The target was the regulatory protein RecX, with this sequence: MTSTDTEEIMRNKAEIYCAAAERCLSDVTSKLIQWGASPEAMERILSHLLEERYLDEKRYAQAFVRDKYRFNGWGRLKIAMALRQKGIPNEPIDAGLNEIDEREYRQTLKALLQRKRKTVKGKTAYEQNGKLIRLALGKGYEMNEILRVLKQPTDEDSLE

The starting binder was a nanobody, numbered sequentially along its chain: QVQLVESGGGLVQAGGSLRLSCAASGFTLSDYAVAWFRRAPGKEREFVAAINADGSTTFYTDSVKGRFTISRDHAKNTVSLQMNSLRPEDTAVYYCAAIFGNHIQIFEDKYDYWGQGTRVTVSA

The two are predicted to dock like this:
């Protein structure tokens, strides 16, 4: 990218960049810096993209949550932190996270822990559970949810 | 509580230099991008310079490129703006502002924490 691009050329490139995938304000800001935009040109381009709905914080957060939860297995805390670091306000973040089904979320966490228990080293269940907790925390799952799943009965021996 | 405080403003003759400092208390600036904005008499507040959280990216308005340098000092929990070759047009109240994360923002309404400002007067 040359530093001599005109504002109109950069605006068109930014539109194409936004059309290729959902982008947030910080994504486009970083590209415009890379392309050599002045702050004044950047303000006009970003304002245009917002006005024309190329950029939309709620739409972005919804797509991000769906992608990271479904394909990367992230828990809500990691997803929220990543969105905050991109400059997304809490309201769009919370709206996106609320689209995650609670039952599905807990089942996904349970499946993760059951799968990882098969590979975790430890002499006791206590040691194994400690490693599983750290793993799930690293994926961004809430401590209370992790503990709930680890304390669930693991068999069909009904408690009469 | 959480606070940003600017310092280093004053009166200087054209061609002179000043170093502004932005100090944070109640939080660690190393997790924040920091920008300087300025308001000249009778004008709207405008973007001057910014540095991202890890210091890898700086960005300047065209009128100050080559004259101003933004830097951060993690040990002192500060961000500084070195202003060289000052012109009467640089006369303004200078504000520092911080936003969580590693990305520069140019819109002032994106910044969560603001200092009260420090006045810079450049005489002809």
């Amino acid at each position: 990218m040359t530093s001599t691009d005109t504002e109109e050329i950069m605006r068109n490139k930014a539109e194409i960049y936004c059309a290729a995938a959902e982008r947030c304000l910080s994504d486009v800001t970083s590209k415009l810096i890379q392309w050599g935009a002045s702050p004044e040109a950047m303000e006009r381009i970003l304002s245009h993209l917002l006005e024309e709905r190329y950029l939309d914080e709620k739409r972005y957060a919804q797509a991000f949550v769906r992608d990271k939860y479904r394909f990367n297995g992230w828990g809500r805390l990691k997803i929220a932190m990543a969105l905050r670091q991109k400059g997304i306000p809490n309201e769009p973040i919370d709206a996106g996270l609320n689209e995650i089904d609670e039952r599905e979320y807990r089942q996904t966490l349970k499946a993760l822990l059951q799968r990882k228990r098969k590979t975790v080293k430890g002499k006791t269940a206590y040691e194994q559970n400690g490693k599983l907790i750290r793993l799930a925390l690293g994926k961004g799952y809430e401590m209370n949810e992790i503990l709930r799943v680890l304390k669930q009965p693991t068999d069909e021996d009904s408690l009469e | 509580q959480v606070q940003l405080v600017e310092s280093g403003g004053g009166l200087v003759q054209a061609g002179g230099s000043l170093r502004l400092s932005c100090a944070a208390s109640g939080f660690t600036l190393s997790d924040y991008a920091v920008a300087w904005f300025r308001r000249a008499p009778g004008k709207e507040r405008e973007f001057v310079a910014a540095i991202n959280a890890d210091g890898s990216t700086t960005f300047y308005t065209d009128s100050v490129k080559g004259r101003f340098t933004i830097s951060r000092d993690h040990a002192k929990n500060t961000v500084s703006l070195q202003m060289n070759s000052l012109r009467p047009e640089d006369t303004a109240v200078y504000y520092c502002a911080a936003i969580f994360g590693n990305h520069i923002q140019i819109f002032e309404d994106k910044y969560d924490y603001w200092g009260q400002g420090t006045r810079v007067t450049v005489s002809a």

All structures here were computed, and all binding outcomes are predictions drawn from those models rather than measurements.

The first step was K110I, in the binder's CDR3 loop, and it ranked far worse than the starting design. Lys110 had formed a salt bridge with Glu57 of the target. Isoleucine has no charge to offer that carboxylate, and the mutant could not be placed reliably on RecX. The lost charge was the likely cause, and the starting design remained the running best.

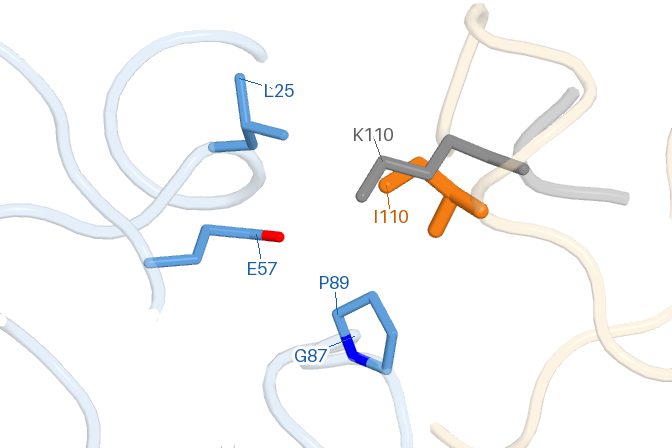
K110I is shown near target Leu25 and Glu57, with the old side chain in gray, the new one in orange and target residues in blue. The close-ups each come from a single predicted structure, whose polar contacts are dashed; some don't hold up in repeat predictions, and the text doesn't count them.

Next came I106V, also in CDR3, which came out ahead in the prediction. Ile106 had rested against the target's Met42 and Glu43. Valine, one carbon smaller, kept only Met42, and the binder's Ile104 lost its contact with target Ile33. These losses did not explain the gain, although a smaller side chain may have fitted more comfortably against the target helix. Val106 became part of the running best.

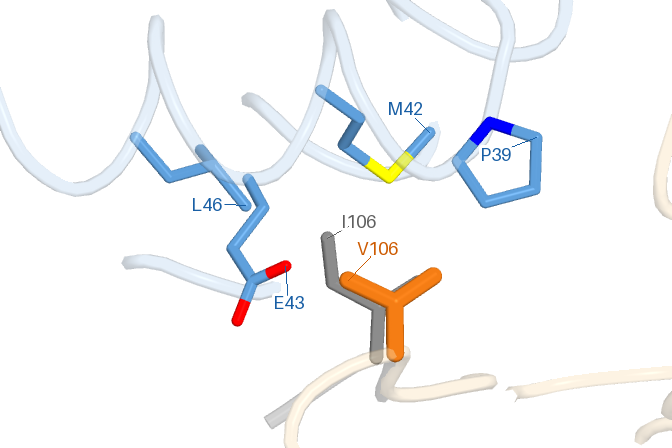
I106V is shown with target Pro39, Met42, Glu43 and Leu46.

On that background, F100R was predicted to be strongly deleterious. Phe100, in CDR3, had nestled against Met81, Arg84 and Gln85 of the target, and with arginine there was no dependable binding pose. The mutation both removed an aromatic ring and would have brought a positive charge near Arg84, so either could have contributed. It was set aside.

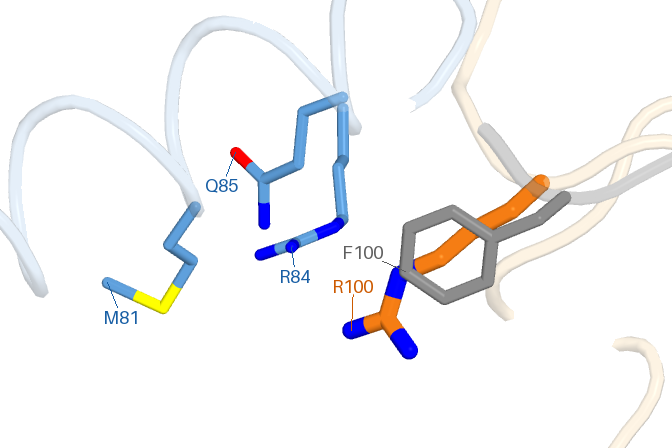
F100R is shown with target Met81, Arg84 and Gln85.

One residue along, G101Q underperformed badly in silico and was dropped. Gly101 had only grazed the target's Gln85, yet the glutamine variant gave no trustworthy complex. Glycine fits tight spaces and adopts backbone angles that other residues resist, so the loop may have depended on one of those properties.

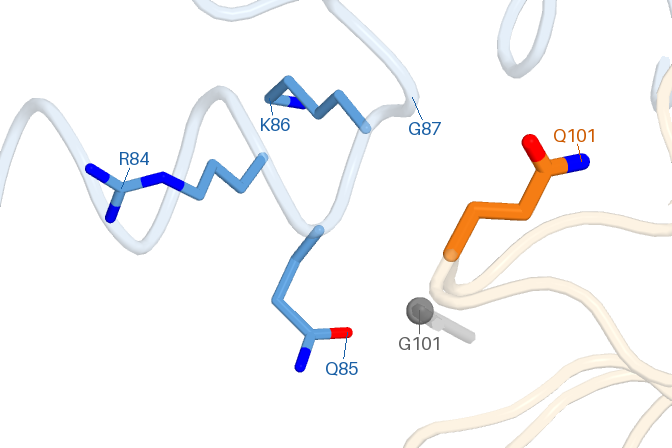
G101Q appears beside target Arg84, Gln85, Lys86 and Gly87.

The following step, F100P, ranked far below the running best. With the ring that had lain against target Met81, Arg84 and Gln85 gone, the model could not settle on a placement. Proline offers much less surface and also constrains the backbone, so it may have disturbed both the packing and the shape of CDR3.

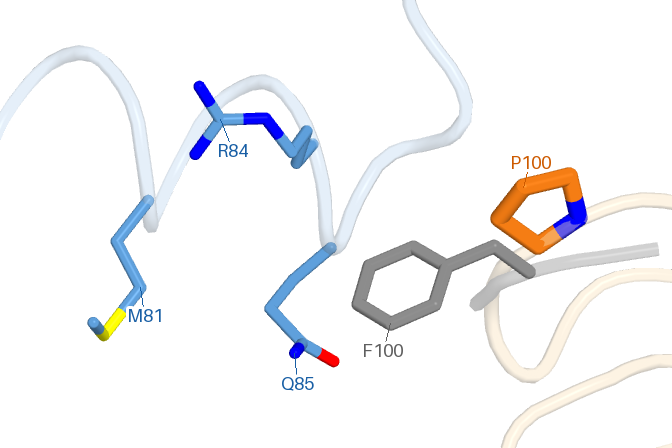
F100P appears beside target Met81, Arg84 and Gln85.

F100Q, at the same site, was expected to hurt severely. Again, the contacts with target Met81, Arg84 and Gln85 gave way to an uncertain pose. Glutamine is neutral and flexible, so neither charge repulsion nor proline's rigidity could account for all these results. The simplest shared explanation was the loss of the large hydrophobic ring, and Phe100 stayed.

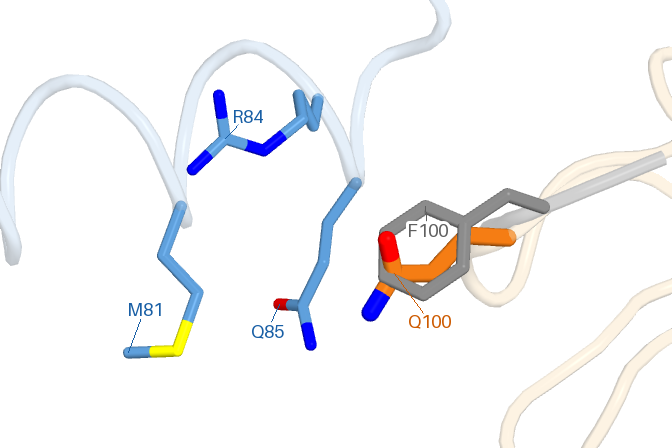
F100Q is drawn with target Met81, Arg84 and Gln85.

Further along CDR3, H103D came out behind in the prediction. His103 had leaned on the target's Ser26. Aspartate kept that contact and added a hydrogen bond to the serine, while the binder's Phe107 lost touch with target Leu25. Stripping water from a carboxylate is costly, and the new bond may not have repaid that cost. The running best was unchanged.

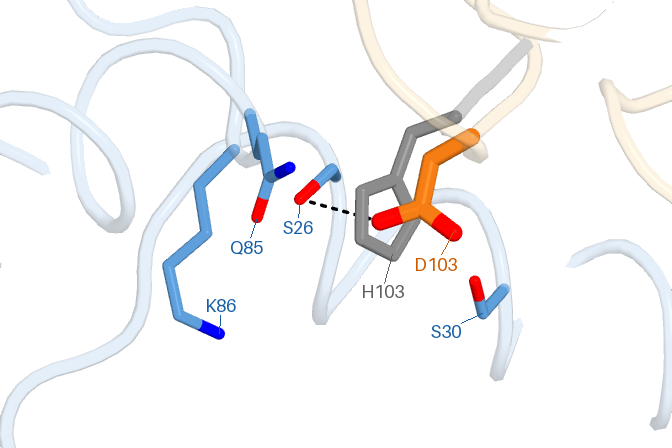
H103D is shown with target Ser26, Ser30, Gln85 and Lys86.

Then came H103T, which was predicted to be neutral. Threonine sat against target Ser26 as histidine had, and the binder's Phe107 again parted from target Leu25. That loss alone was therefore unlikely to explain the aspartate result, which pointed more toward the negative charge. With no advantage to threonine, His103 was retained.

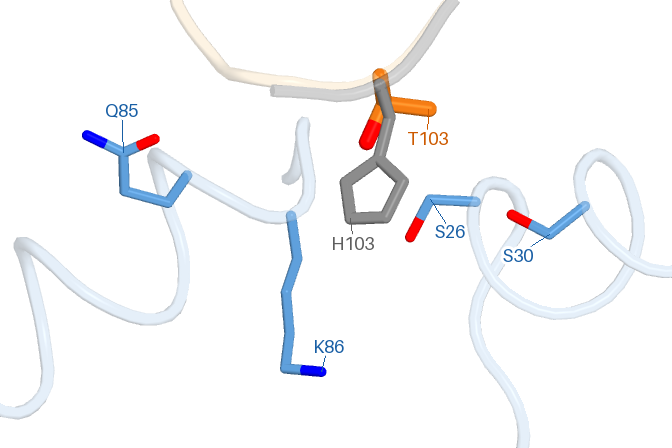
H103T is shown with target Ser26, Ser30, Gln85 and Lys86.

The next mutation, G101N, ranked worse than the running best. Where glycine had brushed target Gln85, asparagine formed a hydrogen bond to target Ser26. The binder's His103 and Gln105 gained hydrogen bonds to target Ser30 and Ser26, respectively, and its Ile104 regained target Ile33. Its framework Glu46 also no longer sat near the like charge of target Glu40. These apparently favorable changes did not explain the outcome. Since both replacements for Gly101 had hurt, strain or crowding in the loop was plausible, and the glycine stayed.

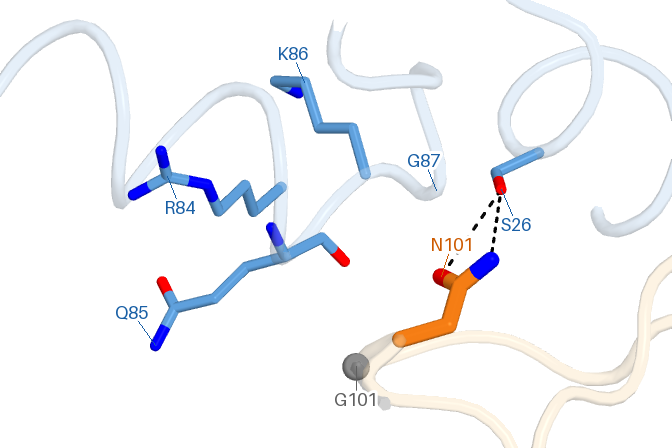
G101N is drawn with target Ser26 and the stretch from Arg84 to Gly87.

I104Y, in the same loop, underperformed in silico. Ile104 had been only skimming target Thr29, whereas tyrosine reached target Ile33. The binder's Thr61 and Gln105 gained hydrogen bonds to target Glu40 and Thr29, respectively, and its Asp62 replaced its Glu46 as the acidic neighbor of Glu40. The contacts gave no clear reason for the decline, though the bulky ring may have shifted the fit. The mutation was not kept.

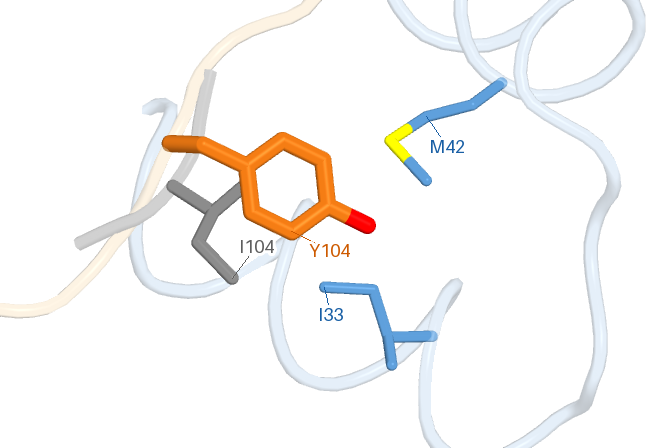
I104Y appears beside target Ile33 and Met42.

With K110Q, the design fell far behind in the prediction. In the running best, Lys110 made only glancing contact with target Leu25 and Glu57, yet glutamine left the binder without a reliable pose. A polar replacement had now fared much like a hydrophobic one. This suggested that positive charge near Glu57 mattered even without a steady salt bridge, and lysine was retained.

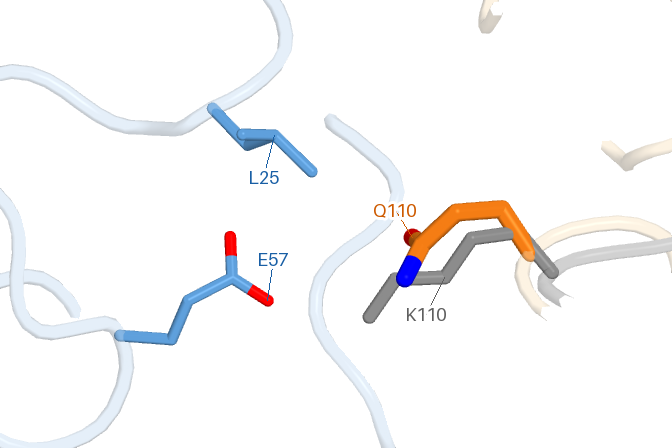
K110Q appears beside target Leu25 and Glu57.

Over in CDR2, F59R ranked much worse and was discarded. Phe59 had covered a hydrophobic patch formed by the target's Ile33, Pro39 and Met42. The arginine variant could not be positioned with any certainty, probably because that patch offers a charged group little in exchange for the water it would shed.

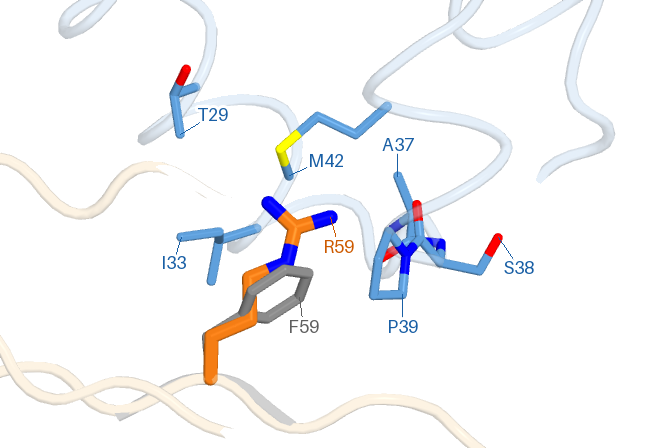
F59R, laid onto the earlier design's pose, is shown with target Ile33, Ala37, Pro39 and Met42.

Back in CDR3, Q105N outperformed the running best in silico. Gln105 had lightly touched target Leu25, Ser26 and Thr29, and asparagine merely brushed Leu25. Elsewhere, the binder's Phe59 picked up target Ala37, and its Val106 picked up target Pro39. Shortening the amide side chain by one carbon may have let these hydrophobic residues settle closer. Asn105 was carried forward alongside Val106.

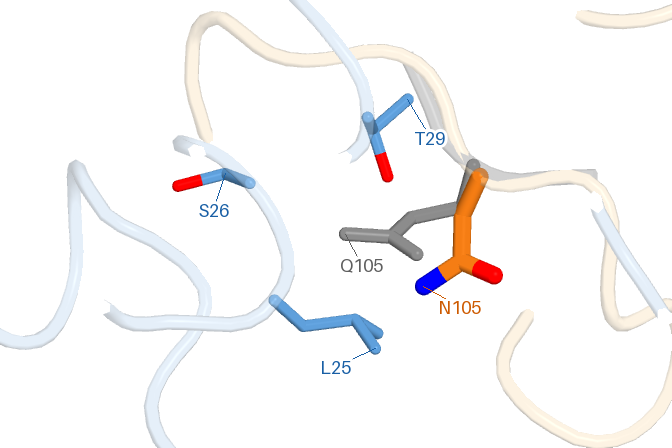
Q105N is shown with target Leu25, Ser26 and Thr29.

The next step, K110R, was predicted to be beneficial. By now Lys110 had no persistent contact with the target, and arginine restored the salt bridge to target Glu57. The binder's Thr61 also gained a hydrogen bond to target Glu40, while its Thr57 lost contact with target Ile33. Arginine keeps the charge that isoleucine and glutamine lacked, and its longer reach and broad guanidinium group probably made the carboxylate easier to engage. Arg110 joined the running best.

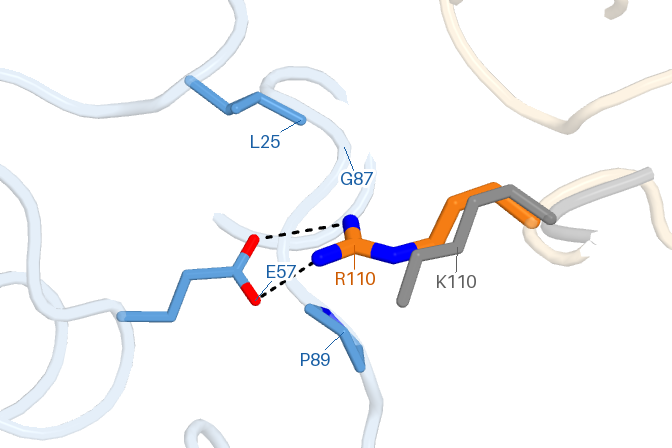
K110R is drawn with target Leu25, Glu57, Gly87 and Pro89.

Against this design, F100N ranked worse. Asparagine made a hydrogen bond to target Gln85 but gave up the ring's packing across Met81, Arg84 and Gln85. A small polar contact apparently could not replace that broad surface, in keeping with the other mutations at this site. Phe100 remained.

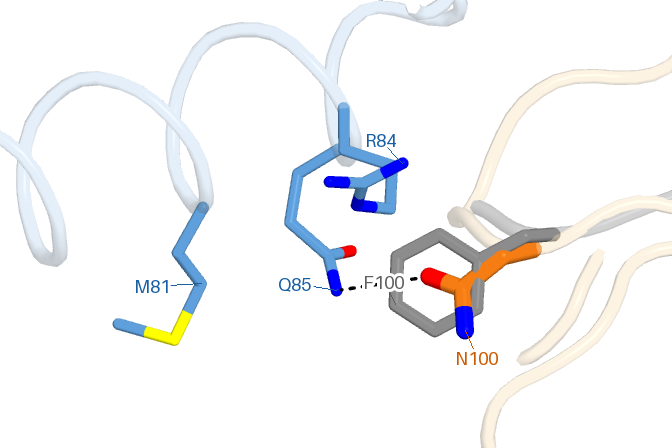
F100N is shown with target Met81, Arg84 and Gln85.

F107I, another CDR3 mutation, was expected to hurt and was not adopted. Phe107 had spanned the target's Leu25, Glu43 and Leu46, whereas isoleucine reached only Leu46. The binder's Phe59 also lost target Ala37. The shorter, branched side chain was still hydrophobic but seemed unable to fill the same space.

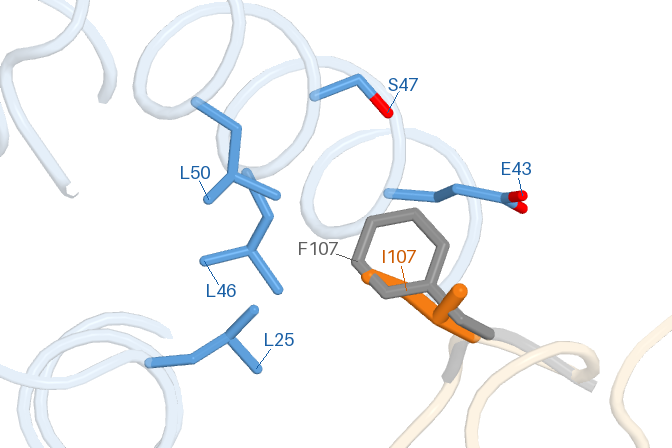
F107I appears beside target Leu25, Glu43, Leu46 and Leu50.

In CDR2, F59I came out about level with the running best. Phenylalanine had contacted target Ile33, Ala37, Pro39 and Met42, and isoleucine held on to Ile33 alone. The binder's Thr61 lost target Pro39, but its Thr57 regained Ile33 and its Phe107 reached target Leu50, which may have compensated. Set beside the arginine result, this suggested that hydrophobicity mattered more here than aromaticity. Phe59 was kept.

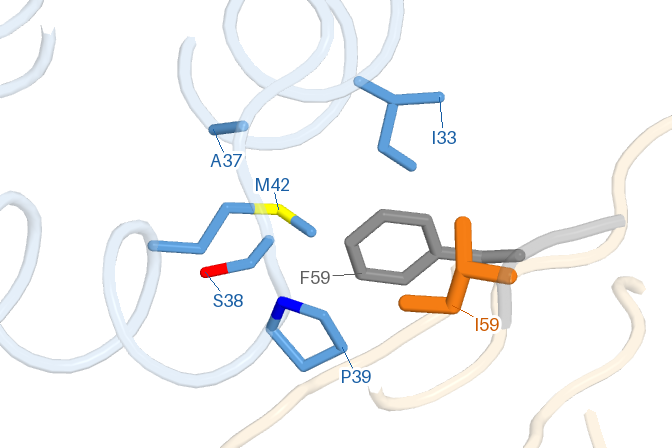
F59I is drawn with target Ile33, Ala37, Pro39 and Met42.

Then F107L was predicted to be deleterious, leaving Phe107 in place. Leucine touched the same target residues as phenylalanine, namely Leu25, Glu43 and Leu46, so the local contacts did not explain the decline. As with isoleucine, however, the binder's Phe59 lost target Ala37. The larger, flat ring may have filled the site better and helped to seat the rest of the binder.

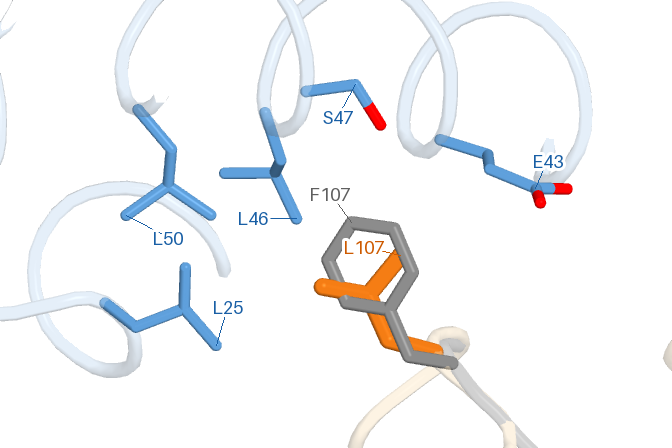
F107L is shown with target Leu25, Glu43, Leu46 and Leu50.

The best design overall was Q105N/I106V/K110R, which ranked far better than the start and had a confidently predicted interface. Its sequence was: QVQLVESGGGLVQAGGSLRLSCAASGFTLSDYAVAWFRRAPGKEREFVAAINADGSTTFYTDSVKGRFTISRDHAKNTVSLQMNSLRPEDTAVYYCAAIFGNHINVFEDRYDYWGQGTRVTVSA

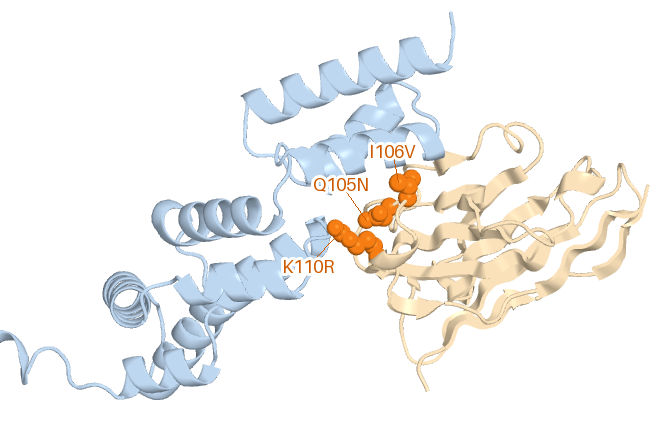
The whole final complex is shown with the target in pale blue, the binder in pale orange and the Q105N/I106V/K110R side chains as orange spheres.

So what did RecX want from a binder? The predictions favored hydrophobic packing supported by a well-placed positive charge. Phenylalanine was preferred at binder position 100, against target Met81, Arg84 and Gln85, and at 107, against target Leu25, Glu43 and Leu46. Position 59 took either phenylalanine or isoleucine at the patch around target Ile33. Position 110 called for a positive side chain facing target Glu57, with arginine ahead of lysine. Between the CDR3 anchors, compact residues did best: glycine at 101, asparagine at 105 and valine at 106. Position 103 accepted histidine or threonine.

The predictions argued against removing the charge at 110, replacing the rings at 100 or 107, or enlarging Gly101, and against arginine at 59, aspartate at 103 or tyrosine at 104. Several designs gained hydrogen bonds and still ranked worse, so the models favored keeping the hydrophobic anchors and the charge in place over simply adding polar contacts.